User: The target is an HPr-rel-A system PqqD family peptide chaperone from Sphingomonadales. Where does this nanobody sit on it?

Target: MNGQSDRVAAAGEPVWHGPGAGRLRLEPLDTLTIAYDRTSGQTHLLAPPLPELLDLLAAGPATGAALVARMAEQFDLGDQDVPSLVAERLAELTAMGLVERR

Starting nanobody: EVQLLESGGGEVQPGGSLRLSCAASGFTLSLYFMSWYRQAPGKQREWVSTISADGSTYYAESVKGRFTISRDNAKNTLYLQMSSLRAEDTAVYYCAKGRSPGFRPKNEEAYQYWGQGTLVTVKP

Folding the sequences together gives this model.
């Protein structure tokens, strides 16, 4: 698990990238996170686990499988279907322009 | 700008009591999972207790019934009341702020900020 971010991705397996350093200003607001995007000037309200995924991607690009593994390692997620949760939340971040796959 | 400052450590006889404090600044303590950890010399840091935003409390089996985690939201301060202290409780005690307001931490990577620690010594 801890070496997942250092591995070369398999052919065809998407690698997700977060925003570059310094692009987002993140501020907590109760259980949400305010994200100001300095590039677009837009402000987003992010519910968990969107801020958690952005934090993981700030440490470097990762496959969806690596993100799933890191989320489940760090947090008690209960009975959630973590792979589906991560996939859906990455789609939300993509729609906001905050992550991309390469 | 975030600070966690532990205090209240000291020397105590077996069976004694201490109250540790962790004064927080730069964030609202009651919105996050807050935990106490401890590290005895030569050992890995281990989880002691957690309080969630809704006030639920959790304890390691080794301290259950002897330690009580609490907070004072007006003072933005976390507490650990320790009683029936034993030699094996000797350690540096740390408070820690959970990274996520929404998910309970499972390991040290799930914590964003740590205090500098306060030493508790229970005499043999």
């Amino acid at each position: 698990m801890n070496g997942q971010s250092d591995r070369v991705a398999a052919a065809g397996e998407p690698v997700w990238h977060g925003p570059g350093a310094g692009r987002l200003r993140l501020e907590p607001l109760d259980t949400l996170t305010i994200a100001y995007d300095r590039t677009s000037g837009q402000t987003h309200l992010l519910a968990p686990p969107l801020p958690e995924l952005l934090d993981l991607l700030a440490a470097g690009p990762a496959t969806g499988a690596a993100l799933v593994a890191r989320m489940a390692e760090q947090f008690d997620l209960g009975d959630q279907d973590v792979p589906s949760l991560v996939a859906e939340r990455l789609a939300e971040l993509t729609a906001m322009g905050l992550v991309e796959r390469r | 700008e975030v600070q966690l400052l532990e205090s209240g450590g000291g020397e105590v006889q077996p069976g004694g009591s201490l109250r540790l404090s962790c004064a927080a600044s730069g964030f609202t303590l009651s919105l996050y999972f807050m935990s106490w950890y401890r590290q005895a010399p030569g050992k890995q840091r281990e989880w002691v207790s957690t309080i969630s935003a809704d006030g639920s409390t959790y304890y390691a089996e080794s301290v259950k019934g002897r330690f009580t985690i609490s907070r004072d939201n007006a003072k933005n301060t976390l507490y650990l009341q320790m009683s029936s202290l034993r030699a094996e409780d000797t350690a540096v005690y740390y408070c820690a702020k959970g990274r996520s307001p929404g998910f309970r931490p499972k390991n040290e990577e799930a914590y964003q900020y740590w205090g500098q620690g306060t030493l508790v010594t229970v005499k043999p």

Advisor: The site is acidic, with target Asp30, Glu52, Asp55, Glu73 and Asp76 alongside a hydrophobic patch of Pro48, Pro49, Phe75 and Leu77. The nanobody reaches it mainly through CDR3. All structures and outcomes here are computed predictions, not measurements. Numbering is sequential along each chain, not an antibody scheme.

User: What does the binder swap Leu31→Glu do? That CDR1 leucine rests against target Asp30.

Advisor: It is inferior by the score to the starting design, which stays the baseline. No reliable pose emerges, perhaps because glutamate and Asp30 repel.

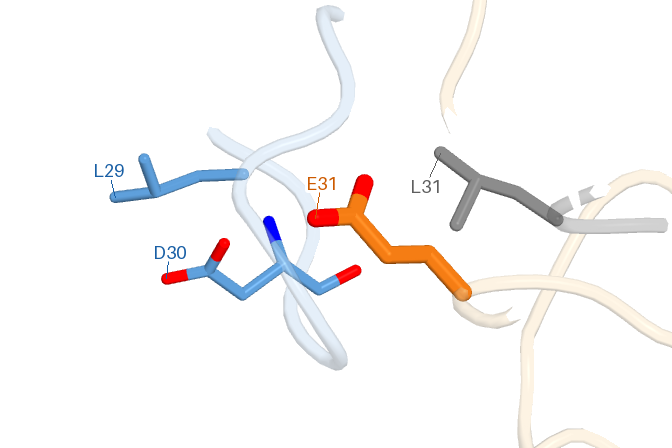
Leu31→Glu near target Leu29 and Asp30, with the old side chain gray, the new orange and target residues blue. Only one of the repeated predictions is pictured each time, with dashes for its possible hydrogen bonds; the text follows the consensus of the predictions, so the two can differ.

User: And Ser100→Trp with Lys106→His? The serine hydrogen-bonds to target Glu52 and touches Phe75; the lysine bonds to the target backbone at Ala72 and Gln74.

Advisor: The calculation strongly disfavors this variant and cannot place it confidently. Tryptophan may be too bulky, or histidine too short to reach Ala72.

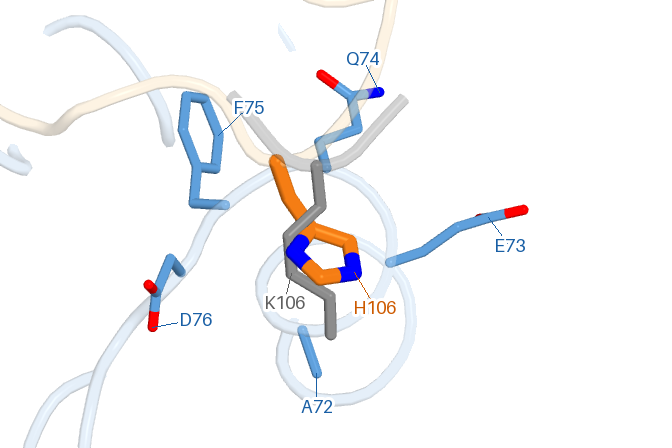
Lys106→His beside target residues Ala72 through Asp76.

User: How about Phe33→Tyr with Pro101→Ser? The phenylalanine has no consistent target contact, while the proline leans on target Thr31.

Advisor: The variant is about level by the score, so the baseline stays. Tyr33 also finds no steady partner. Ser101 hydrogen-bonds to the Thr31 backbone, possibly an even trade for the lost packing.

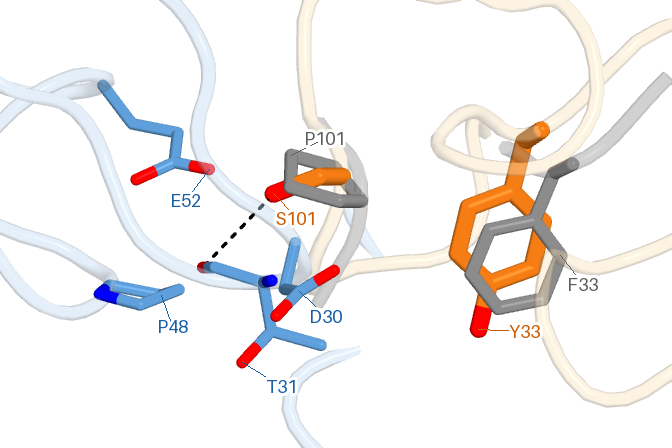
Pro101→Ser and Phe33→Tyr with target Asp30, Thr31, Pro48 and Glu52.

User: What about Ser100→Asn with Pro105→Val? The serine bonds to target Glu52, and the proline only grazes target Gln74 and Phe75.

Advisor: This pair is far inferior by the score, with no dependable pose. Asparagine may not fit the serine's space, or the loop may need proline's rigidity.

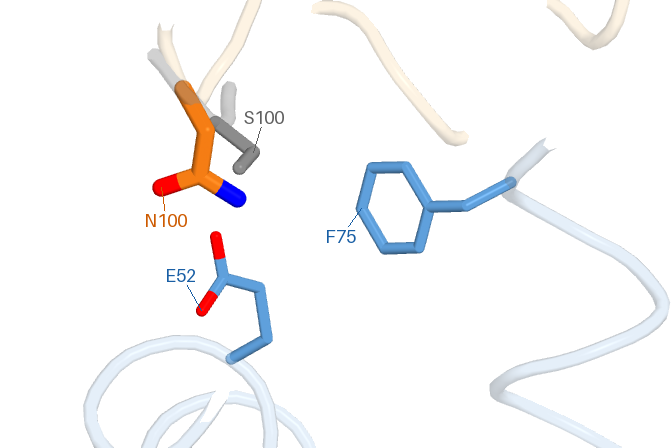
Ser100→Asn laid onto the earlier pose, beside target Glu52 and Phe75.

User: And Tyr32→Ile with Ser100→Arg? The CDR1 tyrosine lies against target Pro28, the serine against target Glu52 and Phe75.

Advisor: The calculation heavily disfavors it, and its placement is uncertain. Every larger residue tried at 100 accompanies a steep drop, suggesting tight space, though none is tested alone.

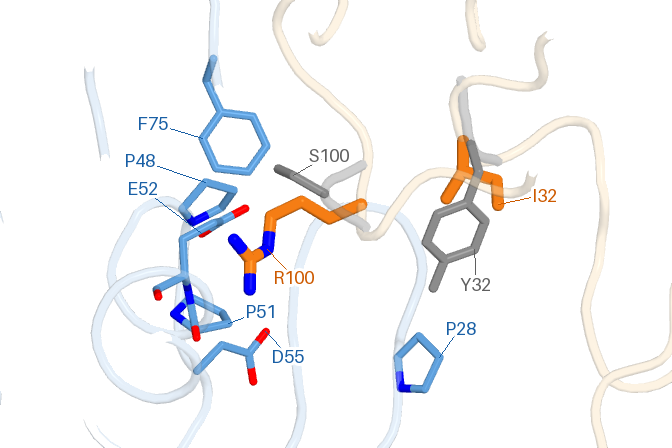
Ser100→Arg and Tyr32→Ile laid onto the earlier pose, near target Pro28, Glu52, Asp55 and Phe75.

User: What of Pro101→Lys with Asn107→Ser? The proline contacts target Thr31; the asparagine skims target Glu73 and Gln74.

Advisor: This variant is superior by the score and becomes the baseline. Lys101 still touches Thr31 and hydrogen-bonds to the target backbone at Asp30 and Leu32, while Ser107 remains peripheral. Binder Arg99 gains a salt bridge to target Asp55, although binder Lys106 loses contact with target Asp76 and binder Glu109 its hydrogen bond to Gln74. The new bonds may outweigh those losses, but neither swap is isolated.

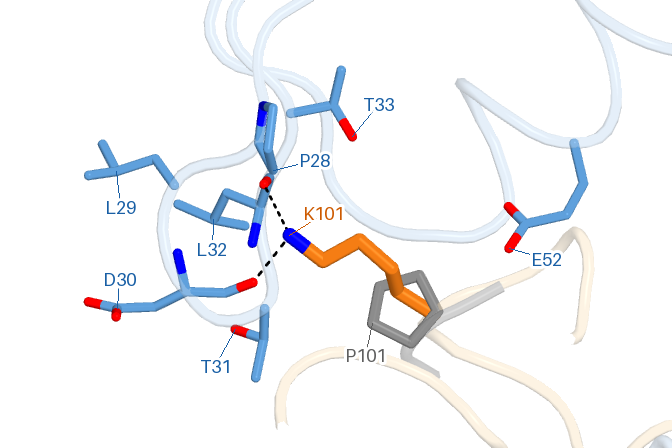
Pro101→Lys with target Asp30, Thr31, Leu32 and their neighbors.

User: How do Arg104→Pro and Ser107→Asn fare? The arginine now has a backbone hydrogen bond and a salt bridge with target Asp76; the serine brushes target Glu73 and Gln74.

Advisor: The calculation disfavors them. Asn107 settles against Gln74 and binder Lys106 regains Asp76. Pro104 keeps the backbone bond but loses the salt bridge, a plausible cost.

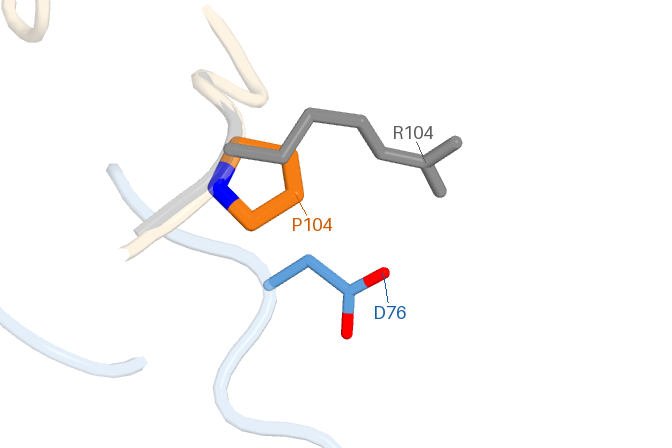
Arg104→Pro beside target Asp76.

User: And Ser107→Asp, at that same light contact with target Glu73 and Gln74?

Advisor: By the score it is far inferior. No trustworthy pose results, probably because the added carboxylate repels Glu73.

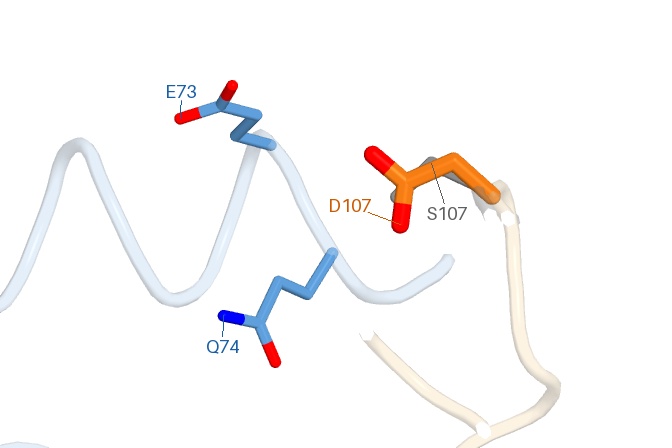
Ser107→Asp near target Glu73 and Gln74.

User: What about Arg104→Pro alone, replacing the arginine paired with target Asp76?

Advisor: It is disfavored by the calculation. The backbone bond and packing survive, which points to the missing salt bridge as the likely cause.

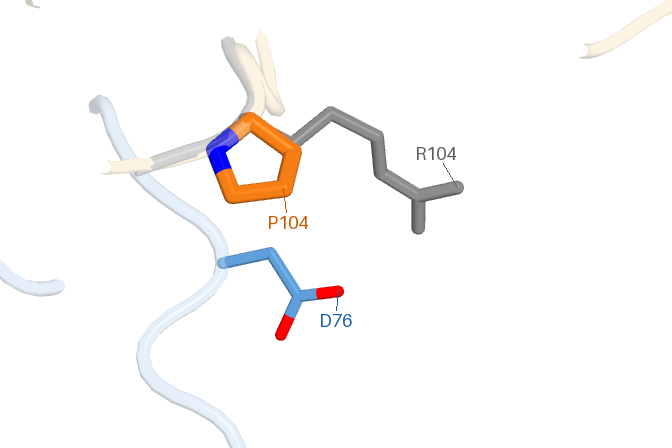
Arg104→Pro as a single swap, with target Asp76.

User: And Leu31→Gly with Gly102→Glu? The leucine meets target Asp30, and the glycine scarcely reaches target Pro48 and Glu52.

Advisor: This variant is inferior by the score. Glu102 rests on Pro48, but Gly31 makes no steady contact and binder Lys101 loses its bond to target Leu32. Lost contacts or an acid near Glu52 could be responsible.

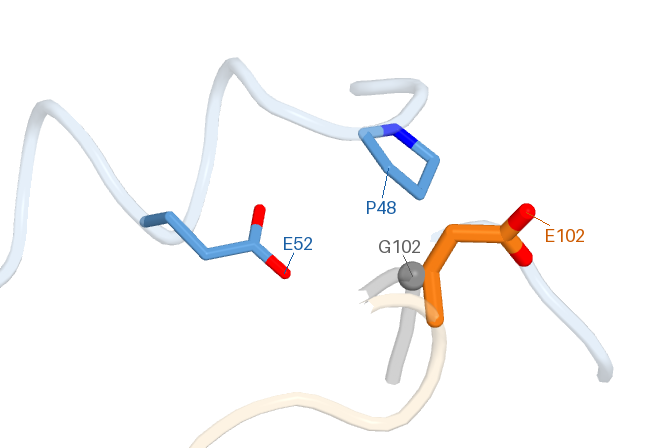
Gly102→Glu beside target Pro48 and Glu52.

User: What happens with Ser107→Phe and Glu109→Arg? The serine grazes target Glu73 and Gln74; the glutamate lies against Gln74, close to the like-charged Glu73.

Advisor: The calculation strongly disfavors the pair and gives no firm pose. Charge doesn't explain this, since arginine should suit Glu73; either side chain may be too large.

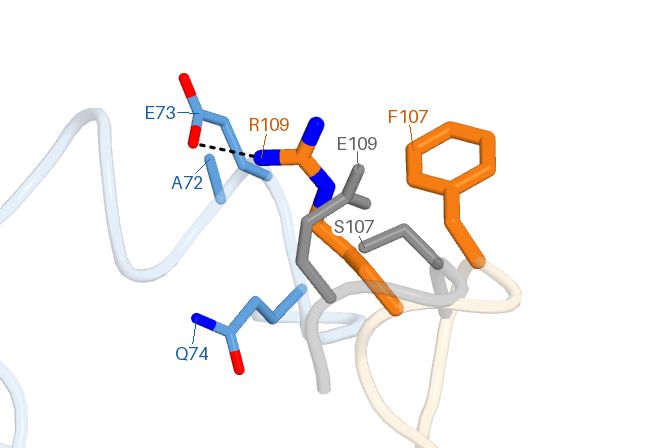
Glu109→Arg and Ser107→Phe near target Ala72, Glu73 and Gln74.

User: And Glu109→Asn, replacing that same glutamate beside target Glu73 and Gln74?

Advisor: The calculation favors it, making it the baseline. Asn109 keeps the Gln74 contact and hydrogen-bonds to Glu73, as binder Ser107 now does too. A neutral amide probably turns repulsion into attraction.

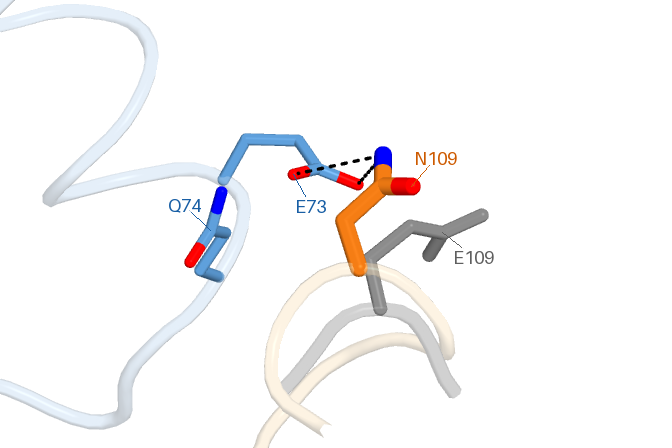
Glu109→Asn with target Glu73 and Gln74.

User: How about Gly102→Tyr with Ala110→Leu? The glycine lightly touches target Pro48 and Glu52; the alanine sits against target Gln74 and Phe75.

Advisor: The result is far inferior by the score and lacks a reliable pose. Both swaps enlarge small residues, so crowding at either is plausible.

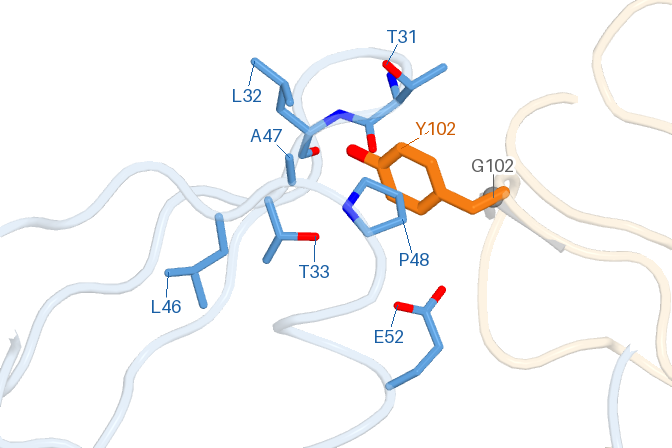
Gly102→Tyr laid onto the earlier pose, near target Thr33, Leu46, Pro48 and Glu52.

User: What does Lys101→Leu do? The lysine touches target Thr31 and bonds to the backbone on either side of it.

Advisor: The calculation rates them about equal, and lysine stays. Leu101 packs against target Pro28 and Thr31, apparently making up for the lost hydrogen bonds.

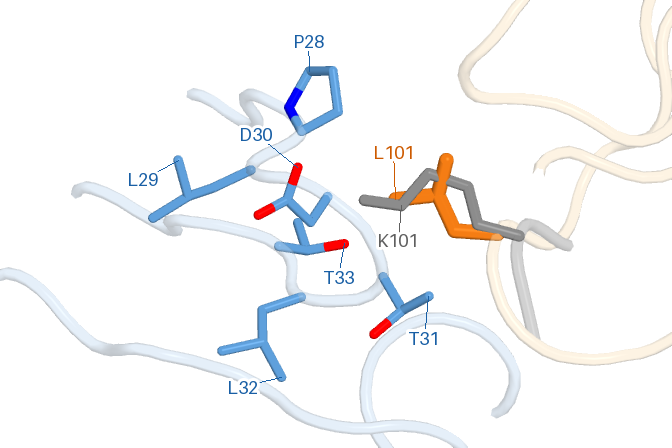
Lys101→Leu beside target residues Pro28 through Thr33.

User: And Pro105→His, where the proline only skims target Gln74 and Phe75?

Advisor: It is sharply disfavored by the calculation, with no settled pose. Such faint contacts don't explain the drop. Proline may hold CDR3 in shape, which would also fit the earlier valine variant.

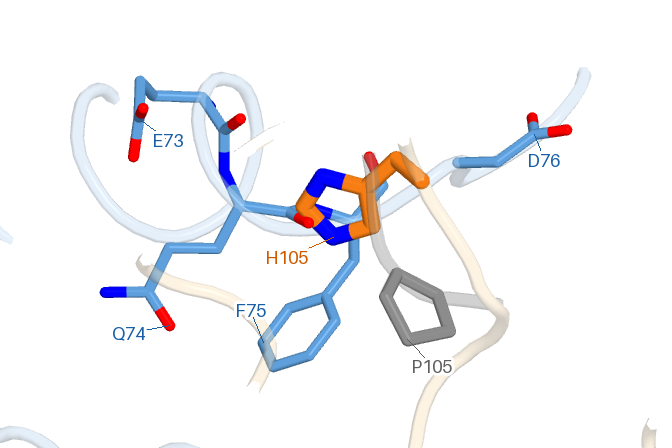
Pro105→His laid onto the earlier pose, near target residues Glu73 through Asp76.

User: What about Phe103→Tyr? The phenylalanine nestles among target Pro48, Pro49, Glu52, Phe75 and Leu77.

Advisor: Tyrosine is superior by the score and is kept. It touches the same residues, so the contacts don't explain the gain; its hydroxyl may suit the patch's polar rim.

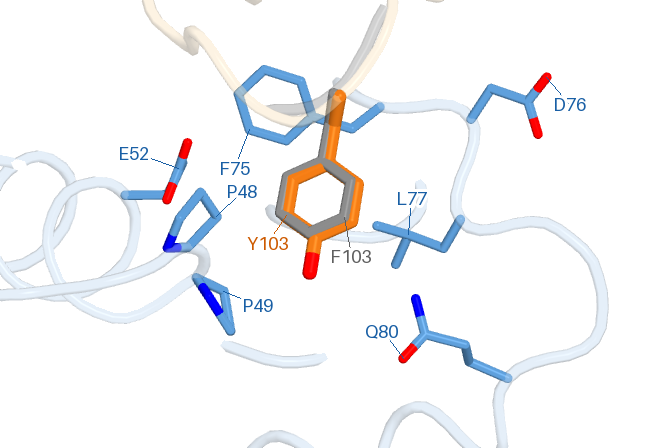
Phe103→Tyr among target Pro48, Pro49, Glu52, Phe75, Leu77 and Gln80.

User: Which design is best overall?

Advisor: The one carrying Pro101→Lys, Phe103→Tyr, Asn107→Ser and Glu109→Asn. It is far superior to the start by the score, with a confidently predicted interface.

Final nanobody: EVQLLESGGGEVQPGGSLRLSCAASGFTLSLYFMSWYRQAPGKQREWVSTISADGSTYYAESVKGRFTISRDNAKNTLYLQMSSLRAEDTAVYYCAKGRSKGYRPKSENAYQYWGQGTLVTVKP

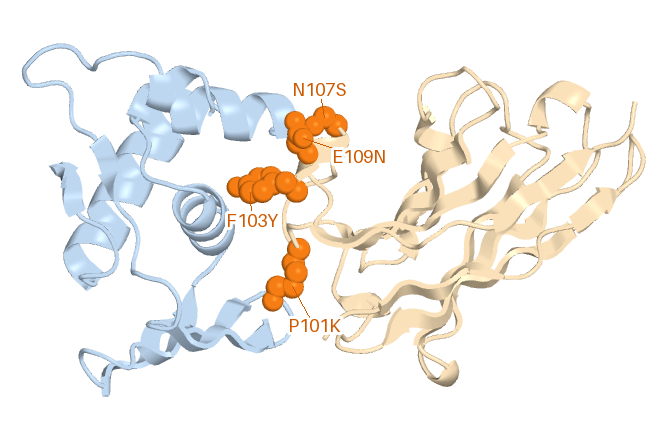
The final complex, with the target pale blue, the binder pale orange and the changed side chains as orange spheres.

User: So what does this target want from a binder?

Advisor: The predictions favor a CDR3 with an aromatic ring at 103 on the hydrophobic patch, tyrosine over phenylalanine. Around it, they favor partners for the target's acids: binder Arg99 and Arg104 for Asp55 and Asp76, binder Ser100 for Glu52, and the small, neutral binder Ser107 and Asn109 for Glu73. Binder Arg104 and Lys106 also hydrogen-bond to the target backbone. Position 101 is tolerant, accepting lysine's hydrogen bonds or leucine's packing.

They also favor keeping binder Pro105 and Leu31, and avoiding acids at 31, 107 and 109. Bulk at 100, 102, 107, 109 and 110 looks risky too, though that evidence comes only from paired swaps.